Designing a minibinder against a bacterial CPCC domain protein

How does a small helical protein hold on to a surface where greasy side chains lie among charges, amides and exposed backbone? Covering nonpolar groups is generally favorable, but every polar group that loses its water needs a new partner. This is the problem facing a 69-residue minibinder against a bacterial cysteine-rich CPCC domain-containing protein.

Target sequence: MVEFQRAQANGRFYCDCCGYNTLNEKPNGTYQICTTCFWEDDPIQKDDPNYKGGANQVSLNQAKKNFAEFGACERDMIKNVQKVHKSDIRNPKYKIE

Starting binder sequence: QSPRAMRDRFGLALQQLSDEELEREFREFIAYVREKGGRLSPEEVAYQPVIVHEVILRARKRAREAAAQ

Modelled complex:
Amino acid sequence: MVEFQRAQANGRFYCDCCGYNTLNEKPNGTYQICTTCFWEDDPIQKDDPNYKGGANQVSLNQAKKNFAEFGACERDMIKNVQKVHKSDIRNPKYKIE
Amino acid sequence: QSPRAMRDRFGLALQQLSDEELEREFREFIAYVREKGGRLSPEEVAYQPVIVHEVILRARKRAREAAAQ
Repeated sequence: MVEFQRAQANGRFYCDCCGYNTLNEKPNGTYQICTTCFWEDDPIQKDDPNYKGGANQVSLNQAKKNFAEFGACERDMIKNVQKVHKSDIRNPKYKIE
Repeated sequence: QSPRAMRDRFGLALQQLSDEELEREFREFIAYVREKGGRLSPEEVAYQPVIVHEVILRARKRAREAAAQ
């Protein structure tokens, strides 16, 4: 089974931060922005999940913890992020390190 | 085609919206994307990062202004 086929659900791709299938293209450093948690797909922060100061003000690992705590990748985004939609599918391999 | 018509469909038109108008546009776009189930046209795919980026810029601006008070 090809990795590409397992990286999506219902024609959409999983966000690295929240794990929900909110992205329209495979997130391989594309600068797409998740409409649920507002994580931006920065290639440096994707390659190094502890790197701060890319397109996002927090690292990917910190953003995952932030999303679990208050529903957004960064505190500045709390008022603007969206509630997870009931039709959204979460990556079955999603985990917070 | 007029320059204004092109601006209305992309970033420049978004910058002219009030915060309330931008929030409405964003919510409508999210609902539209969810109804399409990932079957967006190339133009619609290109629009997503533009509108979300504007929402982020305004959220960060509000946070800076609040911290300055």

All structures and changes in binding described here are computed, and none has been checked by experiment. The binder meets the target with its second and third helices. Each round makes substitutions in the baseline, the best binder so far.

1. Binder F26, in helix 2, rests on target F38 and Q82. In helix 3, I56 covers target I33, F38 and M77, while R60 lies against Q57 and M77 and pairs with E74. After F26->W, I56->Q and R60->E, how well does this binder bind? Result: Probably far less well than before. No reliable bound structure emerges. Placing a carboxylate near target E74 is a plausible cause, though the larger ring and the loss of a nonpolar side chain may also contribute.

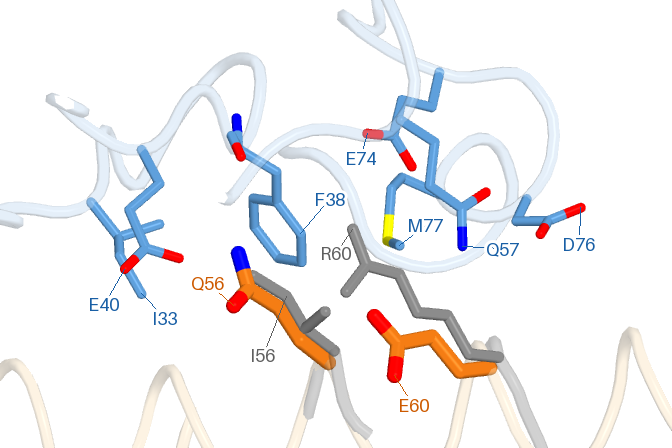
I56->Q and R60->E are overlaid on the earlier pose near target I33, F38, E74 and M77, with old side chains gray, new ones orange and target residues blue. Throughout, dashed lines are the polar contacts of just the one model drawn; a bond that most other predictions lack is treated as absent in the text.

2. In binder helix 3, Q48 leans on target T35 and H53 grazes target I33. Do Q48->F and H53->Y weaken or strengthen the grip? Result: They are predicted to weaken it. The variant cannot be placed on the target with confidence, so no contacts show which aromatic ring is at fault.

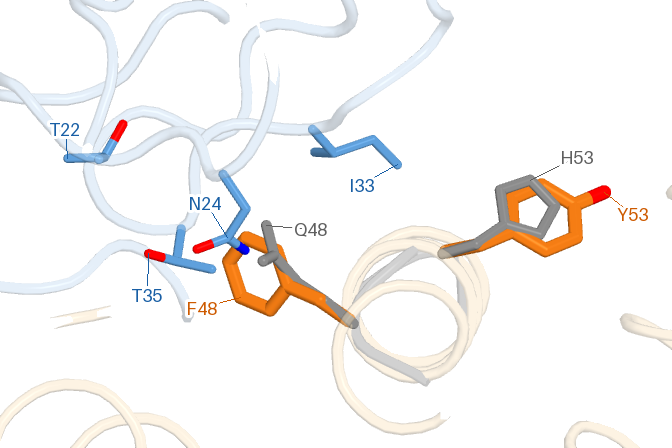
H53->Y and Q48->F are superimposed on the earlier pose beside target N24, I33 and T35.

3. Binder Q48 touches target T35, and binder I56 sits on the patch formed by I33, F38 and M77. What is the net effect of Q48->M and I56->L? Result: A net loss in predicted binding. The bound arrangement is again uncertain. Both replacements are nonpolar, which suggests that greasiness alone is insufficient, but their effects cannot be separated.

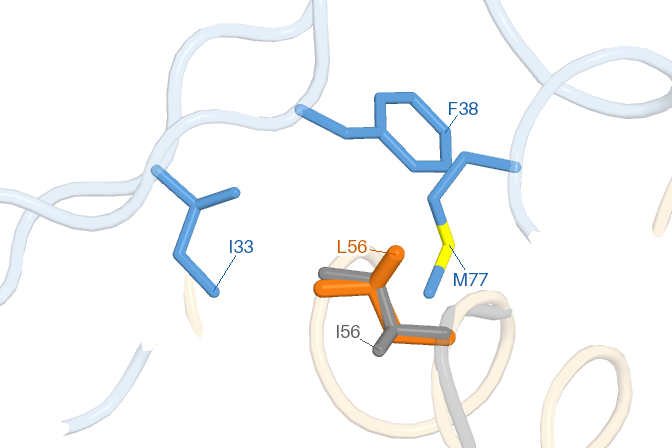
I56->L is laid onto the earlier pose among target I33, F38 and M77.

4. Along binder helix 3, V52 touches target I33 and F38, V55 touches F38 and N80, and I56 touches I33, F38 and M77. How well does the design bind after V52->S, V55->I and I56->R? Result: Probably better than before, and it becomes the baseline. Binder R56 still lies on target I33 and M77, but also forms a salt bridge with E40 and hydrogen bonds to N56 and the backbone of F38 and A55. S52 retains target I33, and I55 retains F38 and N80. Elsewhere, binder F26, L40 and V45 pick up target T35, N24 and E25, respectively. Arginine seems suited here because its carbon stem covers the patch while its charged tip reaches polar groups beyond, although the gain belongs to the three substitutions together.

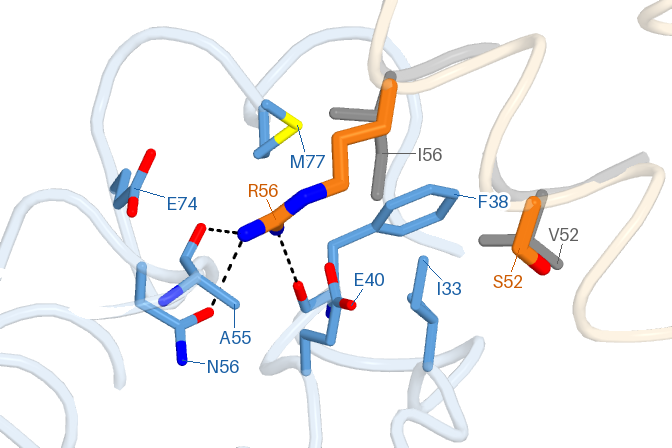
I56->R and V52->S are shown with target I33, F38, E40, A55, N56 and M77.

5. Binder R27, in helix 2, brushes target Q82, and S52 sits on target I33. Binder R60 contacts Q57, M77 and E74 and now hydrogen bonds to the target backbone at A55. Do R27->E, S52->F and R60->P loosen or tighten the hold? Result: They are expected to loosen it greatly. No dependable complex is found. Proline removes the salt bridge and probably disturbs helix 3, while phenylalanine may be too large for the space that serine occupies.

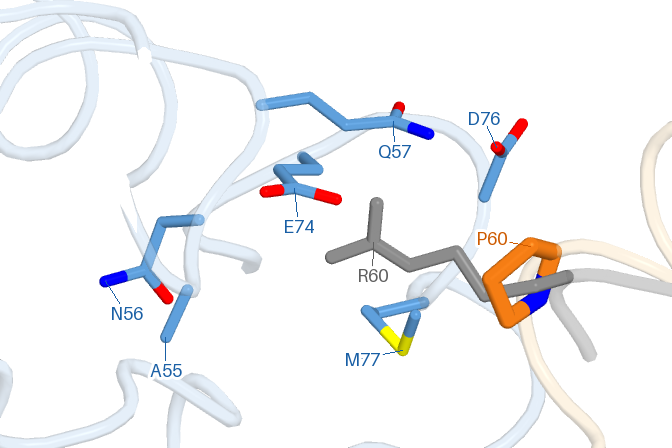
R60->P is overlaid on the earlier pose near target A55, Q57, E74 and M77.

6. Binder I30, in helix 2, lies against target T35 and Q82, while P49, in helix 3, only skims target Y31. What is the net effect of I30->M and P49->H? Result: A net gain in predicted binding, and both are carried forward. M30 keeps the same partners, and H49 lightly touches target Q32 and I33. Binder L40 and V45 lose their contacts with target N24 and E25, and Q48 loses a hydrogen bond to the target backbone at I33. These contacts do not explain the gain. Flexible methionine may fit better, or removing proline may steady the helix.

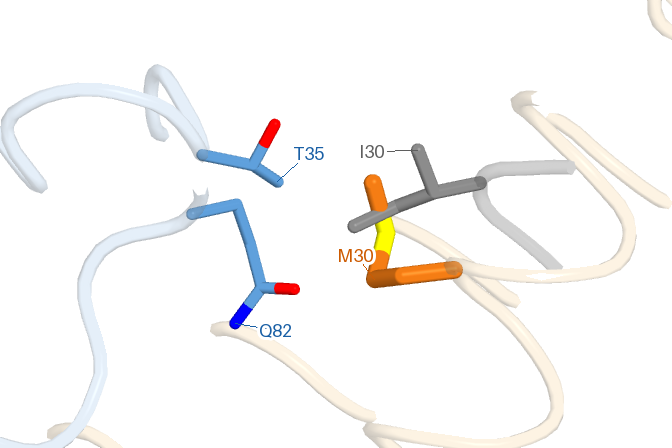
I30->M is shown with target T35 and Q82.

7. Binder M30 rests on target T35 and Q82, while R56 and R60 pair with target E40 and E74 amid their other contacts. After M30->L, R56->A and R60->A, how well does the design bind? Result: Probably much less well. The prediction settles on no trustworthy arrangement. Alanine cannot replace either arginine's salt bridge or side-chain hydrogen bonds, which is the likeliest explanation, and any effect of leucine is hidden.

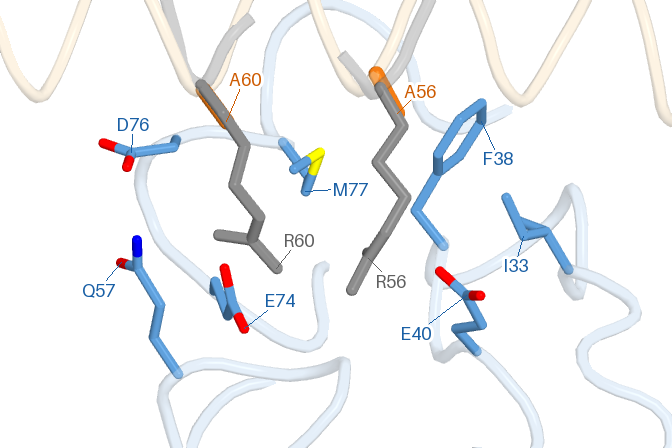
R56->A and R60->A are superimposed on the earlier pose near target F38, E40, E74 and M77.

8. Binder P3, in helix 1, has no lasting contact with the target. In helix 3, A59 touches target M77, and R60 engages A55, Q57, E74 and M77. Do P3->R, A59->L and R60->Q weaken or strengthen the grip? Result: They weaken the modelled grip. New salt bridges join binder R3 to target E25 and binder E23 to target K79, and L59 reaches target N80 as well as M77. Q60, however, keeps only the backbone hydrogen bond to target A55. The added contacts apparently fail to repay what R60 supplies, though the bulk of leucine may carry its own cost.

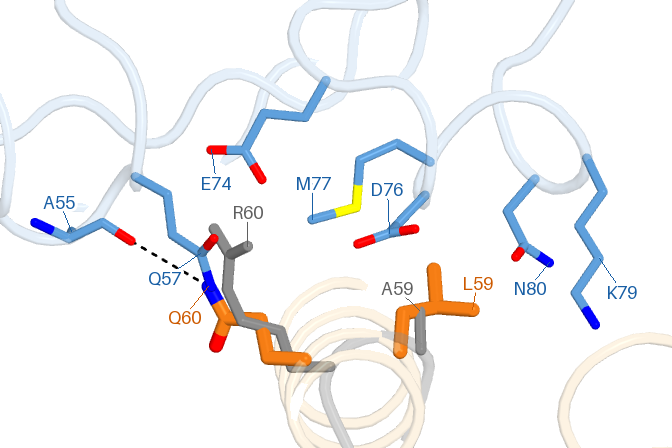
R60->Q and A59->L are shown near target A55, Q57, E74, M77 and N80.

9. Binder A59 sets only a methyl group against target M77. What is the net effect of A59->H alone? Result: A large net loss in predicted binding. H59 keeps target M77 and hydrogen bonds to N80, and binder R56 adds packing against target E40. But neighboring R60 loses target Q57 packing and its E74 salt bridge, and binder H53 leaves target I33. The ring probably crowds this part of the interface, gaining a hydrogen bond at the expense of more valuable interactions.

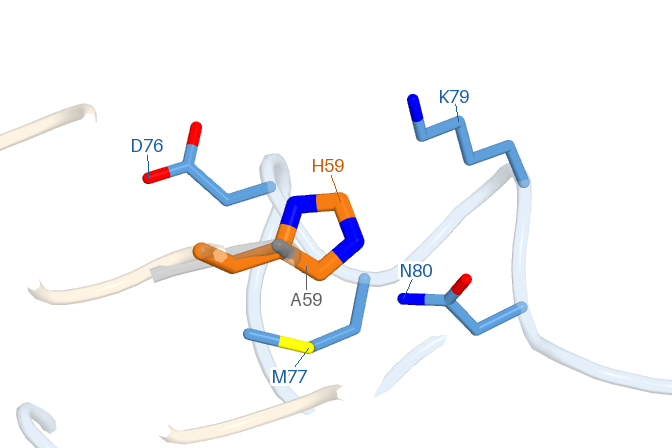
A59->H is shown among target D76, M77, K79 and N80.

10. Binder Q48 touches target T35, I55 touches F38 and N80, and R56 spans the nonpolar patch to reach E40. How well does the design bind with Q48->F, I55->V and R56->G? Result: Probably far less well than the baseline. Its position on the target is unresolved. Glycine erases the arginine's network and tends to destabilize helices, making it the leading suspect, although Q48->F also features in the loss of round 2.

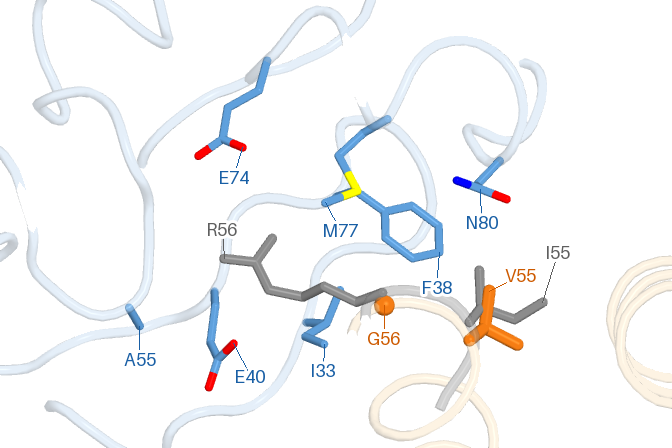
R56->G and I55->V are laid onto the earlier pose beside target I33, F38, E40, M77 and N80.

11. In the binder loop preceding helix 3, G38 grazes target R12 and N24, and L40 grazes N24. Binder R56 pairs with target E40. Do G38->S, L40->V and R56->E loosen or tighten the hold? Result: They are predicted to loosen it sharply. Neither loop residue holds a steady contact. E56 keeps only target I33 and brings its negative charge close to E40, so repulsion and lost hydrogen bonds probably dominate. Binder R34 trades the target backbone at K83 for a salt bridge with D88, and Q48 gains a hydrogen bond to target N24.

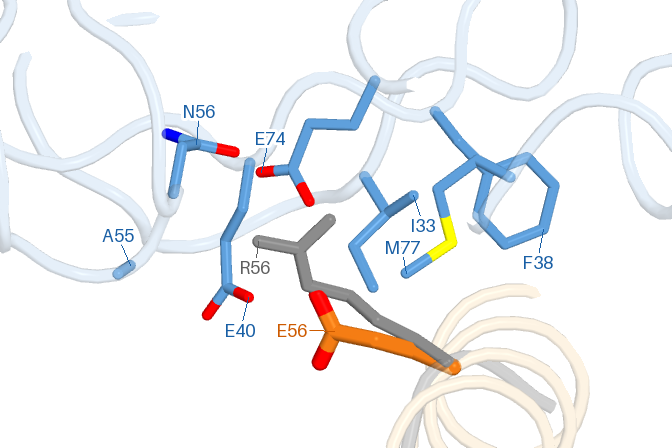
R56->E is shown with target I33, F38, E40, A55 and N56.

12. Binder R34, in helix 2, hydrogen bonds to the target backbone at K83 and leans on H85. Binder R60 engages target A55, Q57, E74 and M77, and A63, a turn further along, touches D76. What is the net effect of R34->I, R60->N and A63->N? Result: A large net loss in computed binding. No convincing complex is available to inspect. Isoleucine has no side-chain hydrogen bond donor, and asparagine is short and neutral, so both helices plausibly lose a polar anchor.

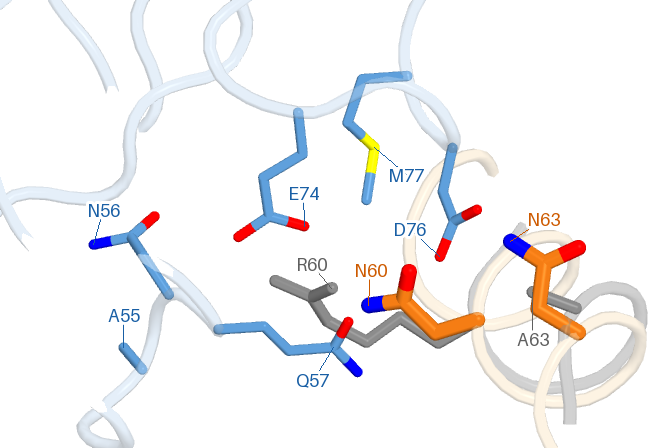
R60->N and A63->N are overlaid on the earlier pose near target Q57, E74, D76 and M77.

13. Binder H49 lightly touches target Q32 and I33, while H53 rests on I33 and hydrogen bonds to the target backbone at Y31. After H49->Q and H53->D, how well does the design bind? Result: Probably less well than before. Q49 meets target Y31, D53 sits near the like-charged target E40, and the binder shifts. Its F26 loses target T35, and both F26 and M30 leave Q82. The binder backbone at V33 bonds to target N24, while R34 pairs with target D88 but approaches positive R12. Repulsion between the acids may drive this rearrangement.

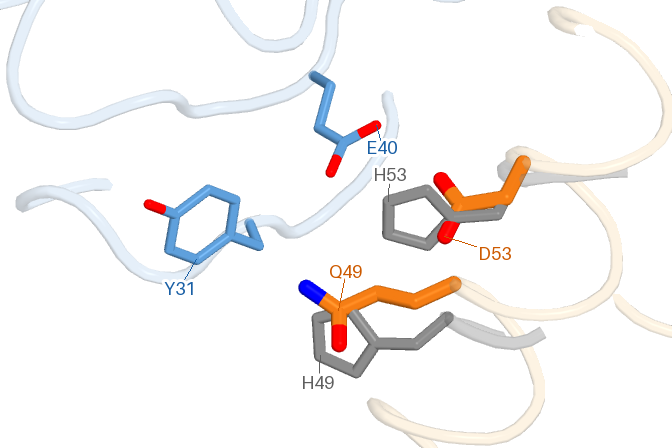
H49->Q and H53->D are shown near target Y31 and E40, with the old binder laid onto the new pose.

14. In the baseline, binder H49 still makes only glancing contact with target Q32 and I33. Does H49->Q by itself weaken or strengthen the grip? Result: It strengthens the predicted grip and joins the baseline. Q49 settles against target Q32 and hydrogen bonds to the backbone of I33, probably because a flexible amide reaches where the ring cannot. This also identifies H53->D as the damaging substitution in round 13.

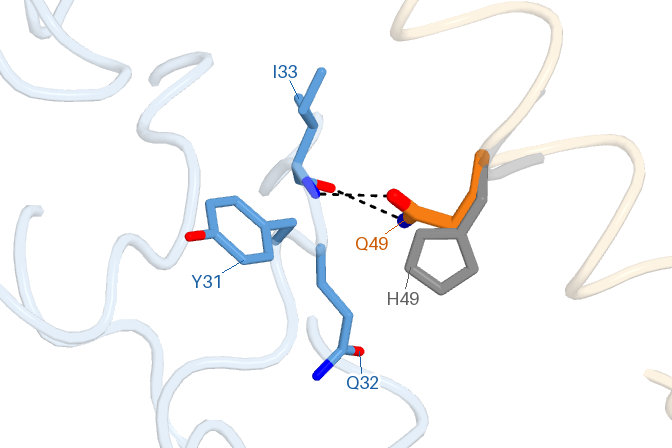
H49->Q is shown beside target Y31, Q32 and I33.

15. Binder F26 nestles against target T35, F38 and Q82, and Q49 engages target Q32 and the I33 backbone. What is the net effect of F26->K and Q49->Y? Result: A large net loss in expected binding. K26 hydrogen bonds to the target backbone at N80 but gives up the ring's packing. Y49 touches target I33 without the hydrogen bond, and binder H53 loses target Y31, I33 and E40. Uncovering target F38 and dislodging binder H53 could each account for part of the loss.

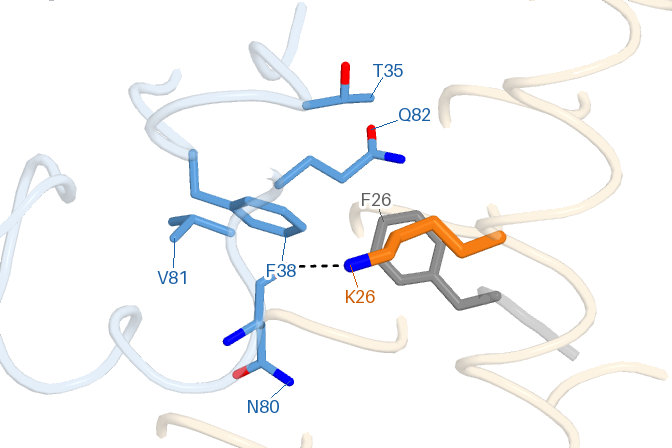
F26->K is shown with target T35, F38, N80 and Q82.

16. Binder L40, in the loop, just brushes target N24. How well does the design bind after L40->T? Result: Probably less well, so the baseline stands. T40 brushes N24 much as leucine does, while distant binder R60 loses its contact with target M77. The local contacts offer no explanation, though leucine may help support the binder's own fold.

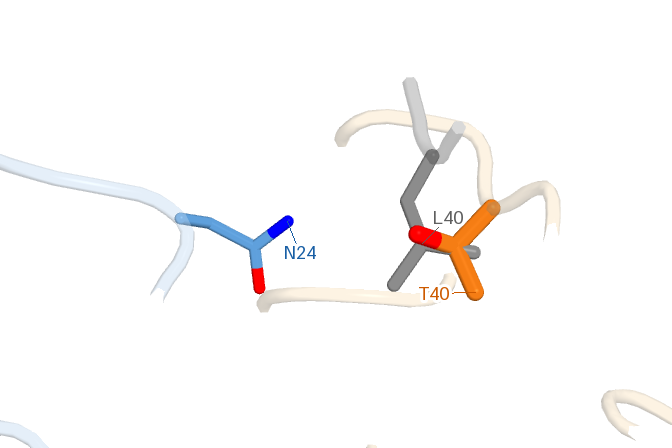
L40->T is shown beside target N24.

The best design is that of round 14, carrying I30->M, P49->Q (by way of histidine), V52->S, V55->I and I56->R. It is predicted to bind far better than the starting binder, and its interface is modelled with confidence.

Final binder sequence: QSPRAMRDRFGLALQQLSDEELEREFREFMAYVREKGGRLSPEEVAYQQVISHEIRLRARKRAREAAAQ

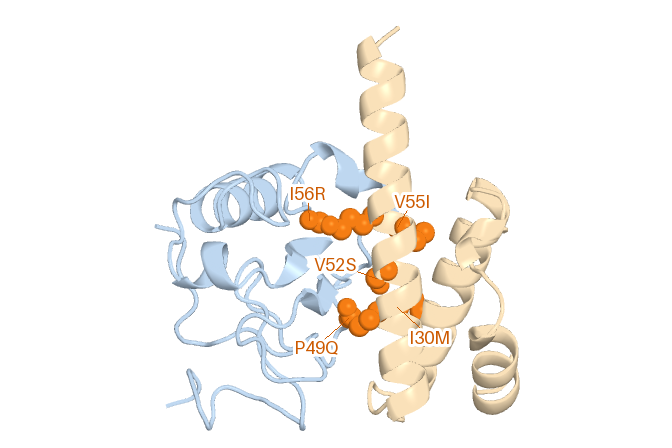
The whole final complex is shown with the target pale blue, the binder pale orange and side chains that differ from the start as orange spheres.

What, then, does this target want? The predictions favor long, positive side chains at binder positions 56 and 60, where arginines lie across nonpolar surface, bond to the target backbone and pair with E40 and E74. Every variant that removes either arginine is predicted to bind worse, though each carries other substitutions too. Earlier in helix 3, the predictions favor side chains that hydrogen bond to the target backbone, namely Q49 and H53.

Around target I33, T35, F38 and Q82, the favored binder offers aromatic F26, nonpolar M30 and I55, and small S52, although their separate contributions are untested. Its R34 reaches the target backbone at K83, A59 stays small beside target M77, and the loop keeps L40. The predictions argue against acidic side chains at binder positions 53, 56 and 60, against bulk at 59, and against proline or glycine in place of the helix 3 arginines. They also discourage gaining a new contact at the cost of those arginines' salt bridges.